Reading a minibinder's interface with a BLUF domain protein

The starting design is a 78-residue minibinder that lays its first strand alongside a strand of the target, a BLUF domain-containing protein from Sphingomonadaceae. The structures here are computer models, so every effect on binding is a prediction rather than a measurement.

Target sequence: MLVNAGYLKLRYRKQSRMLVRSLIYVSDSNISLQSDEGQIDAIVDVSQSRNRALGVTGALMFAQTNFVHVLEGSRSAVEELMSSISCDRRHRNVRVLEEETLTCRRFPSWAMAYVGPPALVEPRLAPLLASTEATIDPFATQDMISLLRSFISLGR

Starting binder: QKSWIRIIVLPVPNPEEAEKELERVMKRLNLSEEERKKVRKAFEAALKGGGEAEPLPPGSRLYRVRVGNYRIIFLRVQ

Computed backbone of the complex, before any changes:
Amino acid sequence: MLVNAGYLKLRYRKQSRMLVRSLIYVSDSNISLQSDEGQIDAIVDVSQSRNRALGVTGALMFAQTNFVHVLEGSRSAVEELMSSISCDRRHRNVRVLEEETLTCRRFPSWAMAYVGPPALVEPRLAPLLASTEATIDPFATQDMISLLRSFISLGR
Amino acid sequence: QKSWIRIIVLPVPNPEEAEKELERVMKRLNLSEEERKKVRKAFEAALKGGGEAEPLPPGSRLYRVRVGNYRIIFLRVQ
């Protein structure tokens, strides 16, 4: 046991009343934009309903052929949602880029962003798509979270 | 009707191409005729430097216009 375990436990317990689990993943879309009109709207409807029921906030982005998703909520809510997400046939190759604990939410609600050929987004997305679990750059991950937050929080 | 915010990002500097992309996205989101009219009108005004457009972040060429539950994020060249 570390000499300061008592101090850490007390600070941790005080913060845990307000703690938020934050998770970001990327995935490959199984949805073709040419032939699957309406499926993206259906994703928004399903995701909004489930995330609201679980008290989850964050952002889902669809860009080119990929999803990027930030989820914020209780540990159990995020774990339950990720179980469902991992089995969703509308995407594949789900990779968690980062999971962290926050003292307050970065996203006030859950929203979806549609991005066409994304000059703004591409420099931030490409490094995440090229990463593996062993090579994930936390700086690039945080940069993407900041971009998504800008789209949603400032757009209120 | 719907309680969630939908964000449309049009990261193309050419305004004519941005308008075409907006129409494409509105069809994919299955917006009603009335919703499409509202969004189109607001975006056209914002491209001309009018309307309720705001820079994001300050000092950037990236702007936002709010229309109902939609947020249109776009590039504006002045």

The binder's I7 and V9 make backbone hydrogen bonds with target Y114. On one side, binder K2 and R6 form salt bridges with an acidic target helix. On the other, several binder arginines reach the backbone of the target's tail. Each candidate is built on and compared with the baseline, the best design so far, and all substitutions are in the binder.

Q: Should I expect R to F at position 28, R to Q at 64, R to Y at 66 and R to Y at 71 to leave binding intact, or change it?

A: Change it, for the worse, the prediction says. Binder R28 rests against target L33, while the other arginines hydrogen-bond to the tail's backbone at L154, G155 and R156. The candidate has no reliable pose. Losing those long hydrogen-bond donors may matter, but no substitution is tested alone.

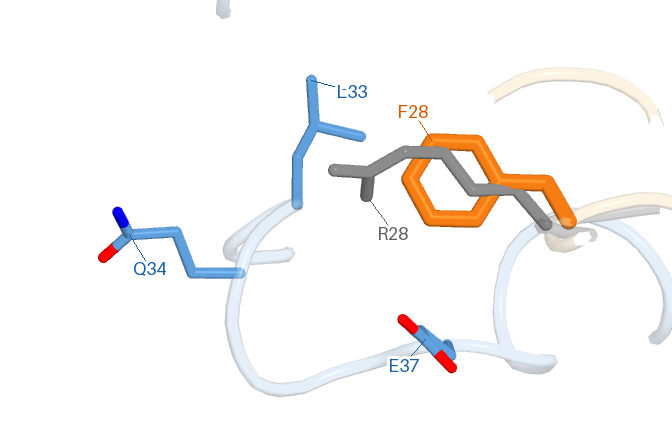
R to F at position 28, overlaid on the earlier pose near target L33, Q34 and E37, with the old side chain gray, the new one orange and target residues blue. The close-ups each come from a single predicted structure, whose polar contacts are dashed; the description keeps to bonds found in a majority of the models.

Q: With L to Y at position 56 and R to H at 66, would the binder lose grip?

A: Yes, its predicted grip loosens. In the baseline, binder L56 touches target L154 and binder R66 bonds to the backbone of target R156. The model cannot place the candidate confidently; perhaps tyrosine is too bulky or histidine too short.

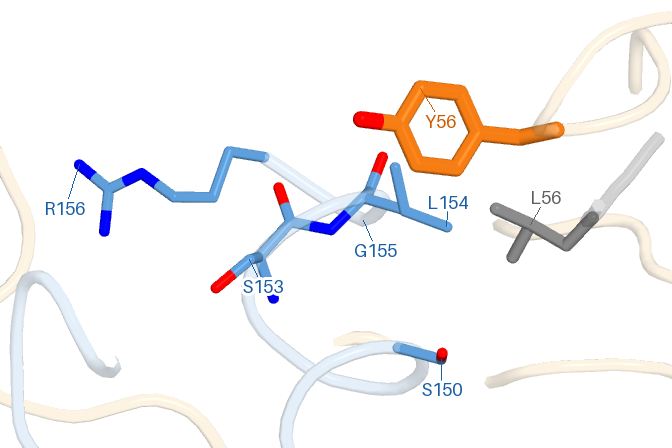
L to Y at position 56, overlaid on the earlier pose near target S150 and L154.

Q: How does a candidate with K to S at position 2 and W to F at 4 fare against the baseline?

A: About equally in the prediction, so the baseline stays. Serine gives up the salt bridge to target D41. The smaller ring at position 4 keeps target V44 and Q48, trading D45 for W110. Neither lysine nor tryptophan appears essential.

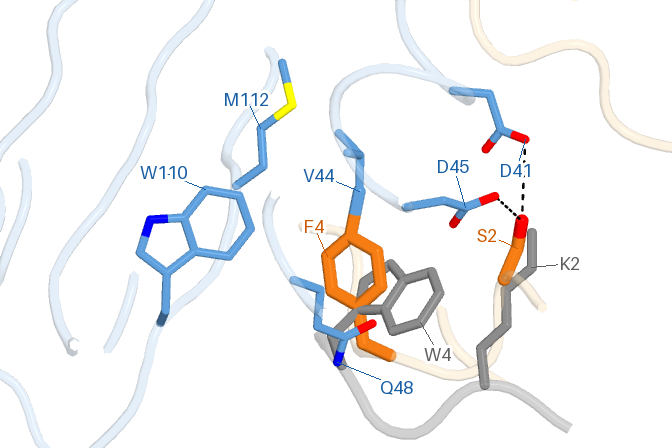
W to F at position 4 and K to S at 2, with target D41, V44, Q48 and W110.

Q: Would K to D at position 2, W to F at 4, I to E at 5 and I to F at 8 hurt binding?

A: No, they should help, by prediction, and this becomes the baseline. Binder D2 has no steady contact, F4 keeps target V44 and Q48, and E5 only grazes the target. Binder F8 lies against target Y114, which isoleucine hardly reached. The pose also shifts: binder R28 leaves target L33 for a salt bridge with D41, and binder L75 meets target L120. Aromatic packing plausibly contributes, though the credit is shared.

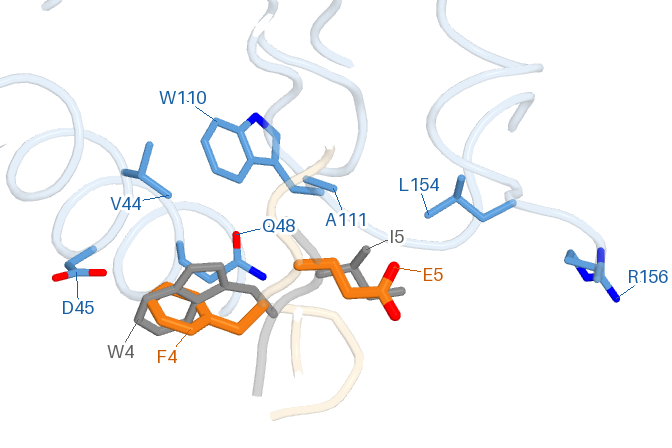
W to F at position 4 and I to E at 5, with target V44, D45, Q48 and A111.

Q: Should I expect I to L at position 7 and V to P at 9 to preserve binding, or change it?

A: Change it, with a large predicted loss and no trustworthy pose. Binder I7 and V9 pair with the target's backbone at M112, Y114 and G116, while their side chains meet A113, V115, F151 and I152. Proline lacks a backbone NH, so it probably disrupts that pairing.

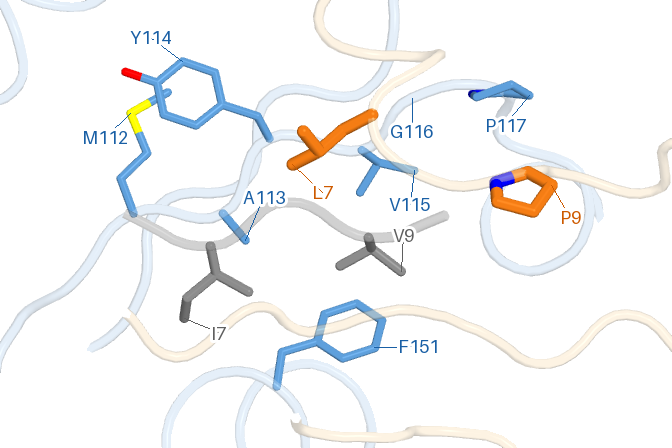
I to L at position 7 and V to P at 9, overlaid on the earlier pose along target M112 to P117.

Q: If F to Q at position 4 and I to V at 7 were made, would the grip loosen?

A: Yes, it is expected to, and the placement becomes uncertain. Binder F4 covers target V44 and Q48, and binder I7 fits against target A113 and I152. Valine suits a strand but is shorter, and glutamine is polar, so both may cost hydrophobic contact.

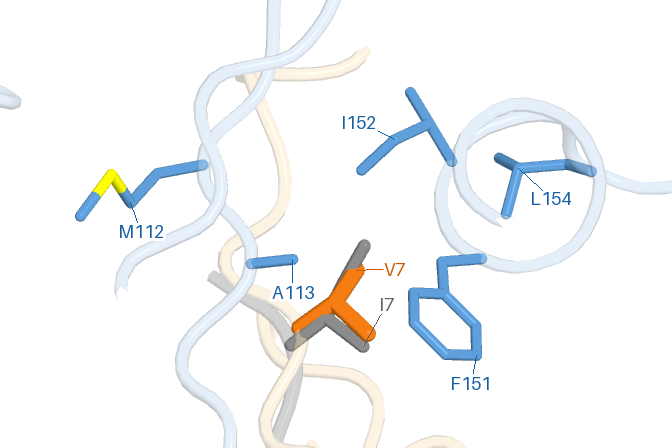
I to V at position 7, with target A113, F151 and I152.

Q: How does R to Y at position 6 with F to V at 8 compare with the baseline?

A: It is predicted to fare far worse, without a dependable pose. Binder R6 bridges to target D41 and D45 and, like binder F8, leans on target Y114. Tyrosine has no positive charge for the acids and valine has no ring, so either could be responsible.

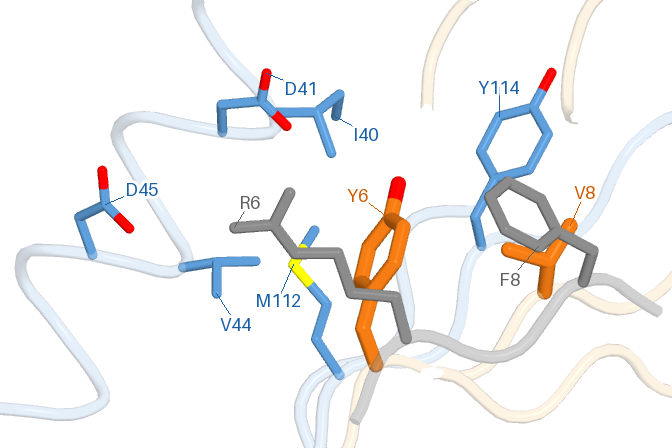
R to Y at position 6 and F to V at 8, with target D41, D45 and Y114.

Q: Would F to K at position 4, I to M at 7, E to M at 17 and P to Y at 57 hurt?

A: Yes, they are predicted to hurt badly. The original residues touch target V44, A113, P117 and R124, respectively, and the candidate finds no convincing arrangement. Positions 4 and 7 are again involved, hinting that their fit matters without isolating either.

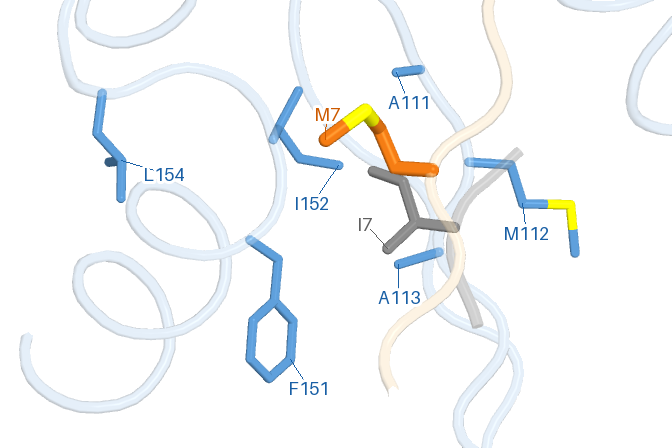
I to M at position 7, with target A113, F151 and I152.

Q: Should I expect R to A at position 6, R to E at 28, L to E at 56 and L to V at 75 to affect binding?

A: Yes, the predicted change is much for the worse, and the pose is unresolved. Binder R6 and R28 pair with target acids E37, D41 and D45; removing one charge and reversing the other probably spoils that match. Binder L75's contact with target L120 may also suffer, while binder L56 only brushes the target.

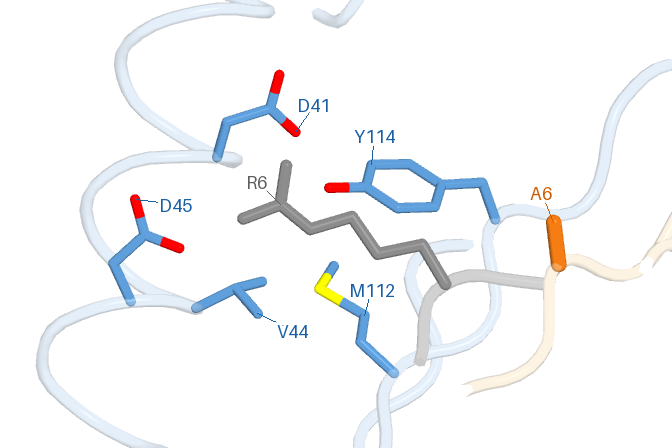
R to A at position 6, overlaid on the earlier pose near target D41, D45 and Y114.

Q: With E to V at position 54 and S to Y at 60, would the binder lose grip?

A: No, its predicted grip tightens greatly, and both are carried forward. Binder V54 settles on target S150, which glutamate scarcely touched. Binder S60 had no lasting contact, whereas Y60 packs against target L120, R124 and L147 and hydrogen-bonds to the L120 backbone. A large ring with a polar tip seems well suited here, although the pair is only tested together.

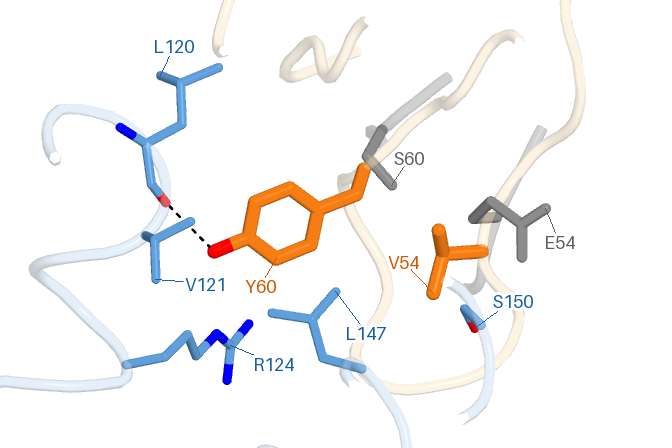
S to Y at position 60 and E to V at 54, with target L120, R124, L147 and S150.

Q: How does P to N at position 11 fare against this baseline?

A: It fares worse in the prediction. Binder P11 nestles against target V115, G116 and L120, while asparagine keeps only L120. Proline's rigid, nonpolar ring likely fits this turn better than a polar amide, and new contacts at binder F4 do not compensate.

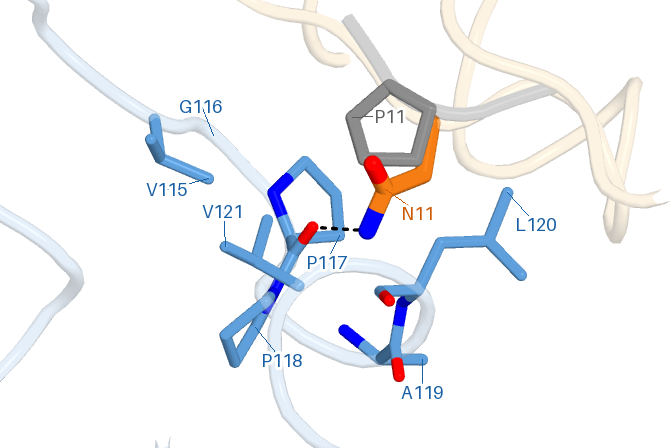
P to N at position 11, with target V115, G116 and L120.

Q: Would L to I at position 10 hurt how the binder sticks?

A: No, it is predicted to help, and it joins the baseline. Neither side chain steadily touches the target, and elsewhere binder R71 moves a backbone hydrogen bond from target I152 to R156. The contacts don't explain the gain; isoleucine's preference for strands is one possibility.

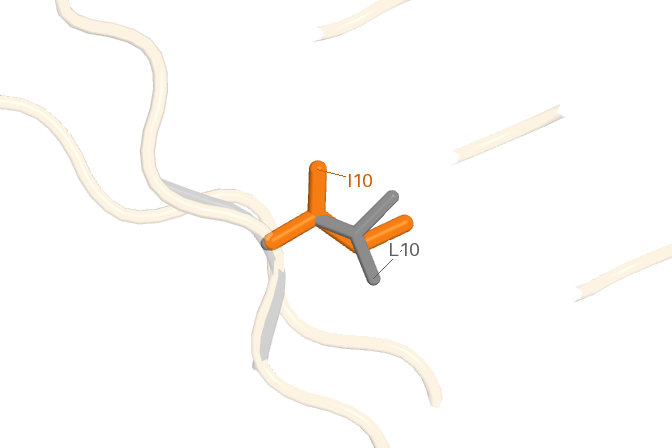
L to I at position 10, with no target residue close enough to draw.

Q: Should I expect R to M at position 6, L to S at 56, R to S at 71 and L to D at 75 to leave binding intact?

A: No, predicted binding falls sharply, and no clear pose emerges. The replacements cannot reproduce binder R6's salt bridges and are unlikely to match R71's reach to the target's tail. Binder L56 and L75, which touch target S146 and F151, turn polar. Any of these could contribute.

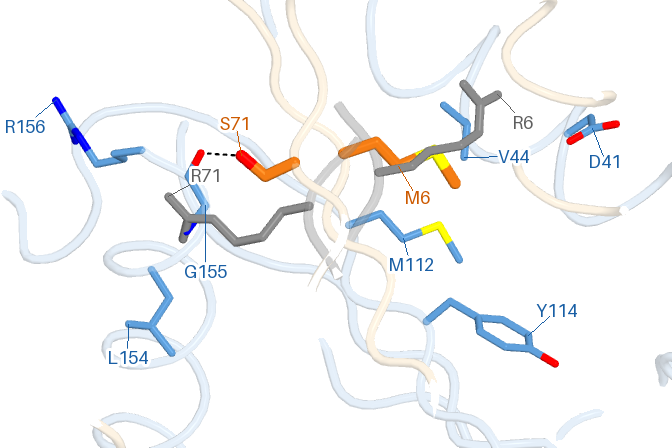
R to M at position 6 and R to S at 71, with target D41, Y114 and R156.

Q: If S to E at position 3, R to K at 6, V to A at 9 and L to I at 56 were made, would the grip loosen?

A: Yes, considerably, according to the model. Binder K6 keeps the salt bridge to target D41 but loses D45 and V44. Binder A9 keeps its backbone bonds but loses target V115, while binder E3 and I56 make little or no contact. Charge and strand pairing alone seem insufficient; arginine's broad head and valine's bulk may both count.

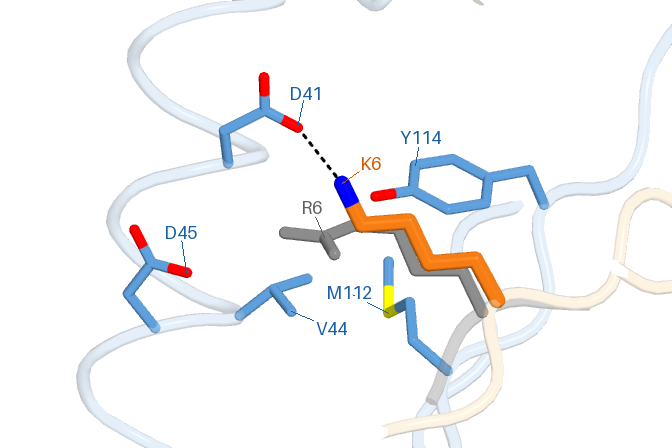
R to K at position 6, with target D41, V44, D45 and Y114.

Q: How does E to Q at position 5 with I to L at 73 fare?

A: About equally, as modelled, so neither is kept. Binder Q5 still touches target Q48 and no longer puts a negative charge beside target D45. Leucine at 73 meets target F151 as isoleucine does, suggesting either shape serves.

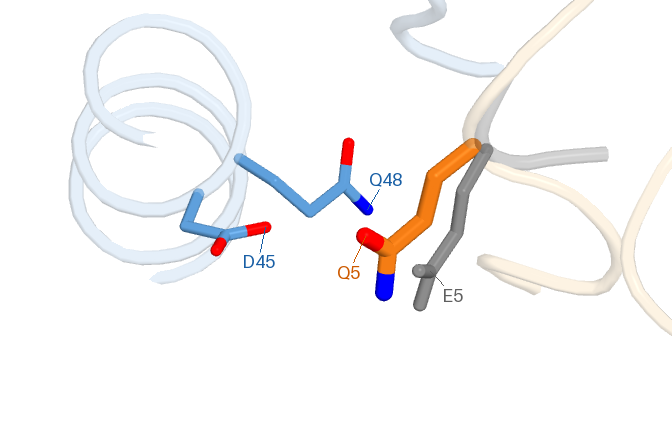
E to Q at position 5, with target D45 and Q48.

Q: Would E to Q at position 5 hurt on its own?

A: No, the prediction shows no real effect, and the baseline stands. Glutamine removes the like-charge pairing with target D45 and stays against Q48, but backbone hydrogen bonds to Q48 and M112 drop out. The repulsion may be minor, or its relief offset.

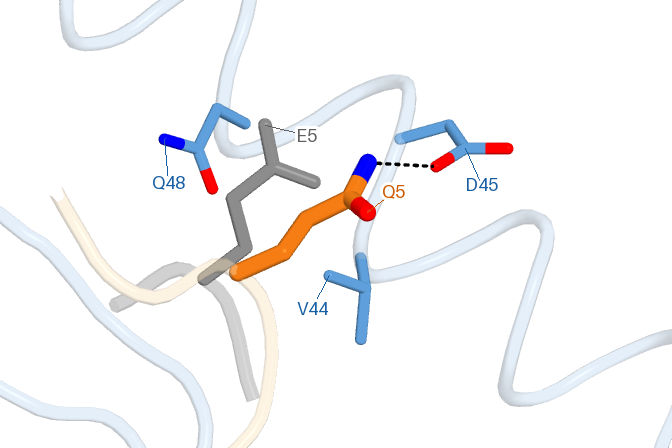
E to Q at position 5, with target V44, D45 and Q48.

Q: Should I expect E to Q at position 21, L to S at 56, R to L at 61 and V to I at 67 to change binding?

A: Yes, for the worse in the prediction. Binder Q21 keeps target P117 but loses G116, and binder S56 lets go of target S146. Nearby, binder V54 and P57 also shed contacts. Positions 61 and 67 have no steady contact either way, so a loosened binder loop is a plausible cause.

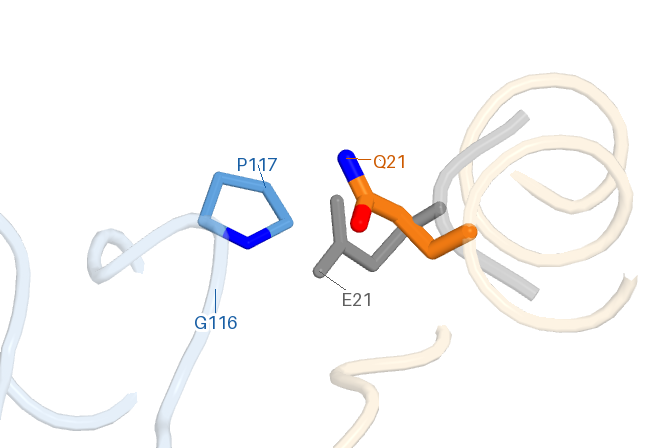
E to Q at position 21, with target G116 and P117.

The best design overall is the baseline completed by L to I at position 10. It also carries D2, F4, E5, F8, V54 and Y60, and is predicted to bind far better than the start, with a confidently modelled interface.

Final binder: QDSFERIFVIPVPNPEEAEKELERVMKRLNLSEEERKKVRKAFEAALKGGGEAVPLPPGYRLYRVRVGNYRIIFLRVQ

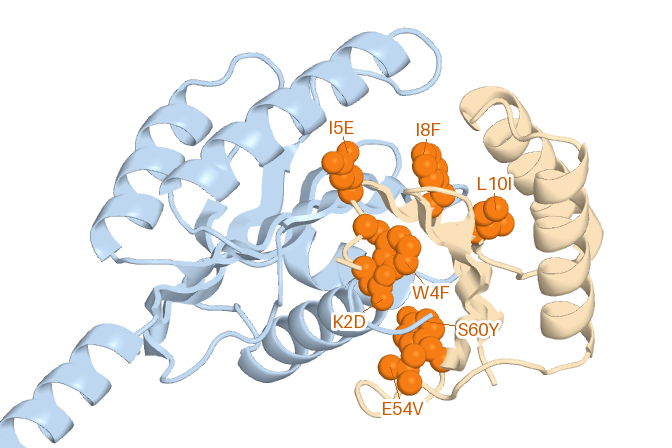
The final complex, with the target pale blue, the binder pale orange and side chains that differ from the start as orange spheres.

The predictions favor a binder strand paired with target M112 to G116, carrying branched hydrophobic residues at positions 7 and 9, an aromatic at 8 against target Y114, isoleucine at 10 and proline at 11. They favor arginines at binder 6 and 28 for the target's acidic helix, and at 64 and 71 for its tail. Binder Y60 and V54 cover the target surface around L120, L147 and S150, while hydrophobic residues at binder 62, 73 and 75 meet target F151. Binder positions 2, 5 and 73 tolerate the changes tried.

The predictions argue against asparagine at binder 11 and, less directly because the substitutions come in groups, against replacing R6, shrinking the strand's side chains, putting proline at 9, or making positions 4, 56 and 75 polar.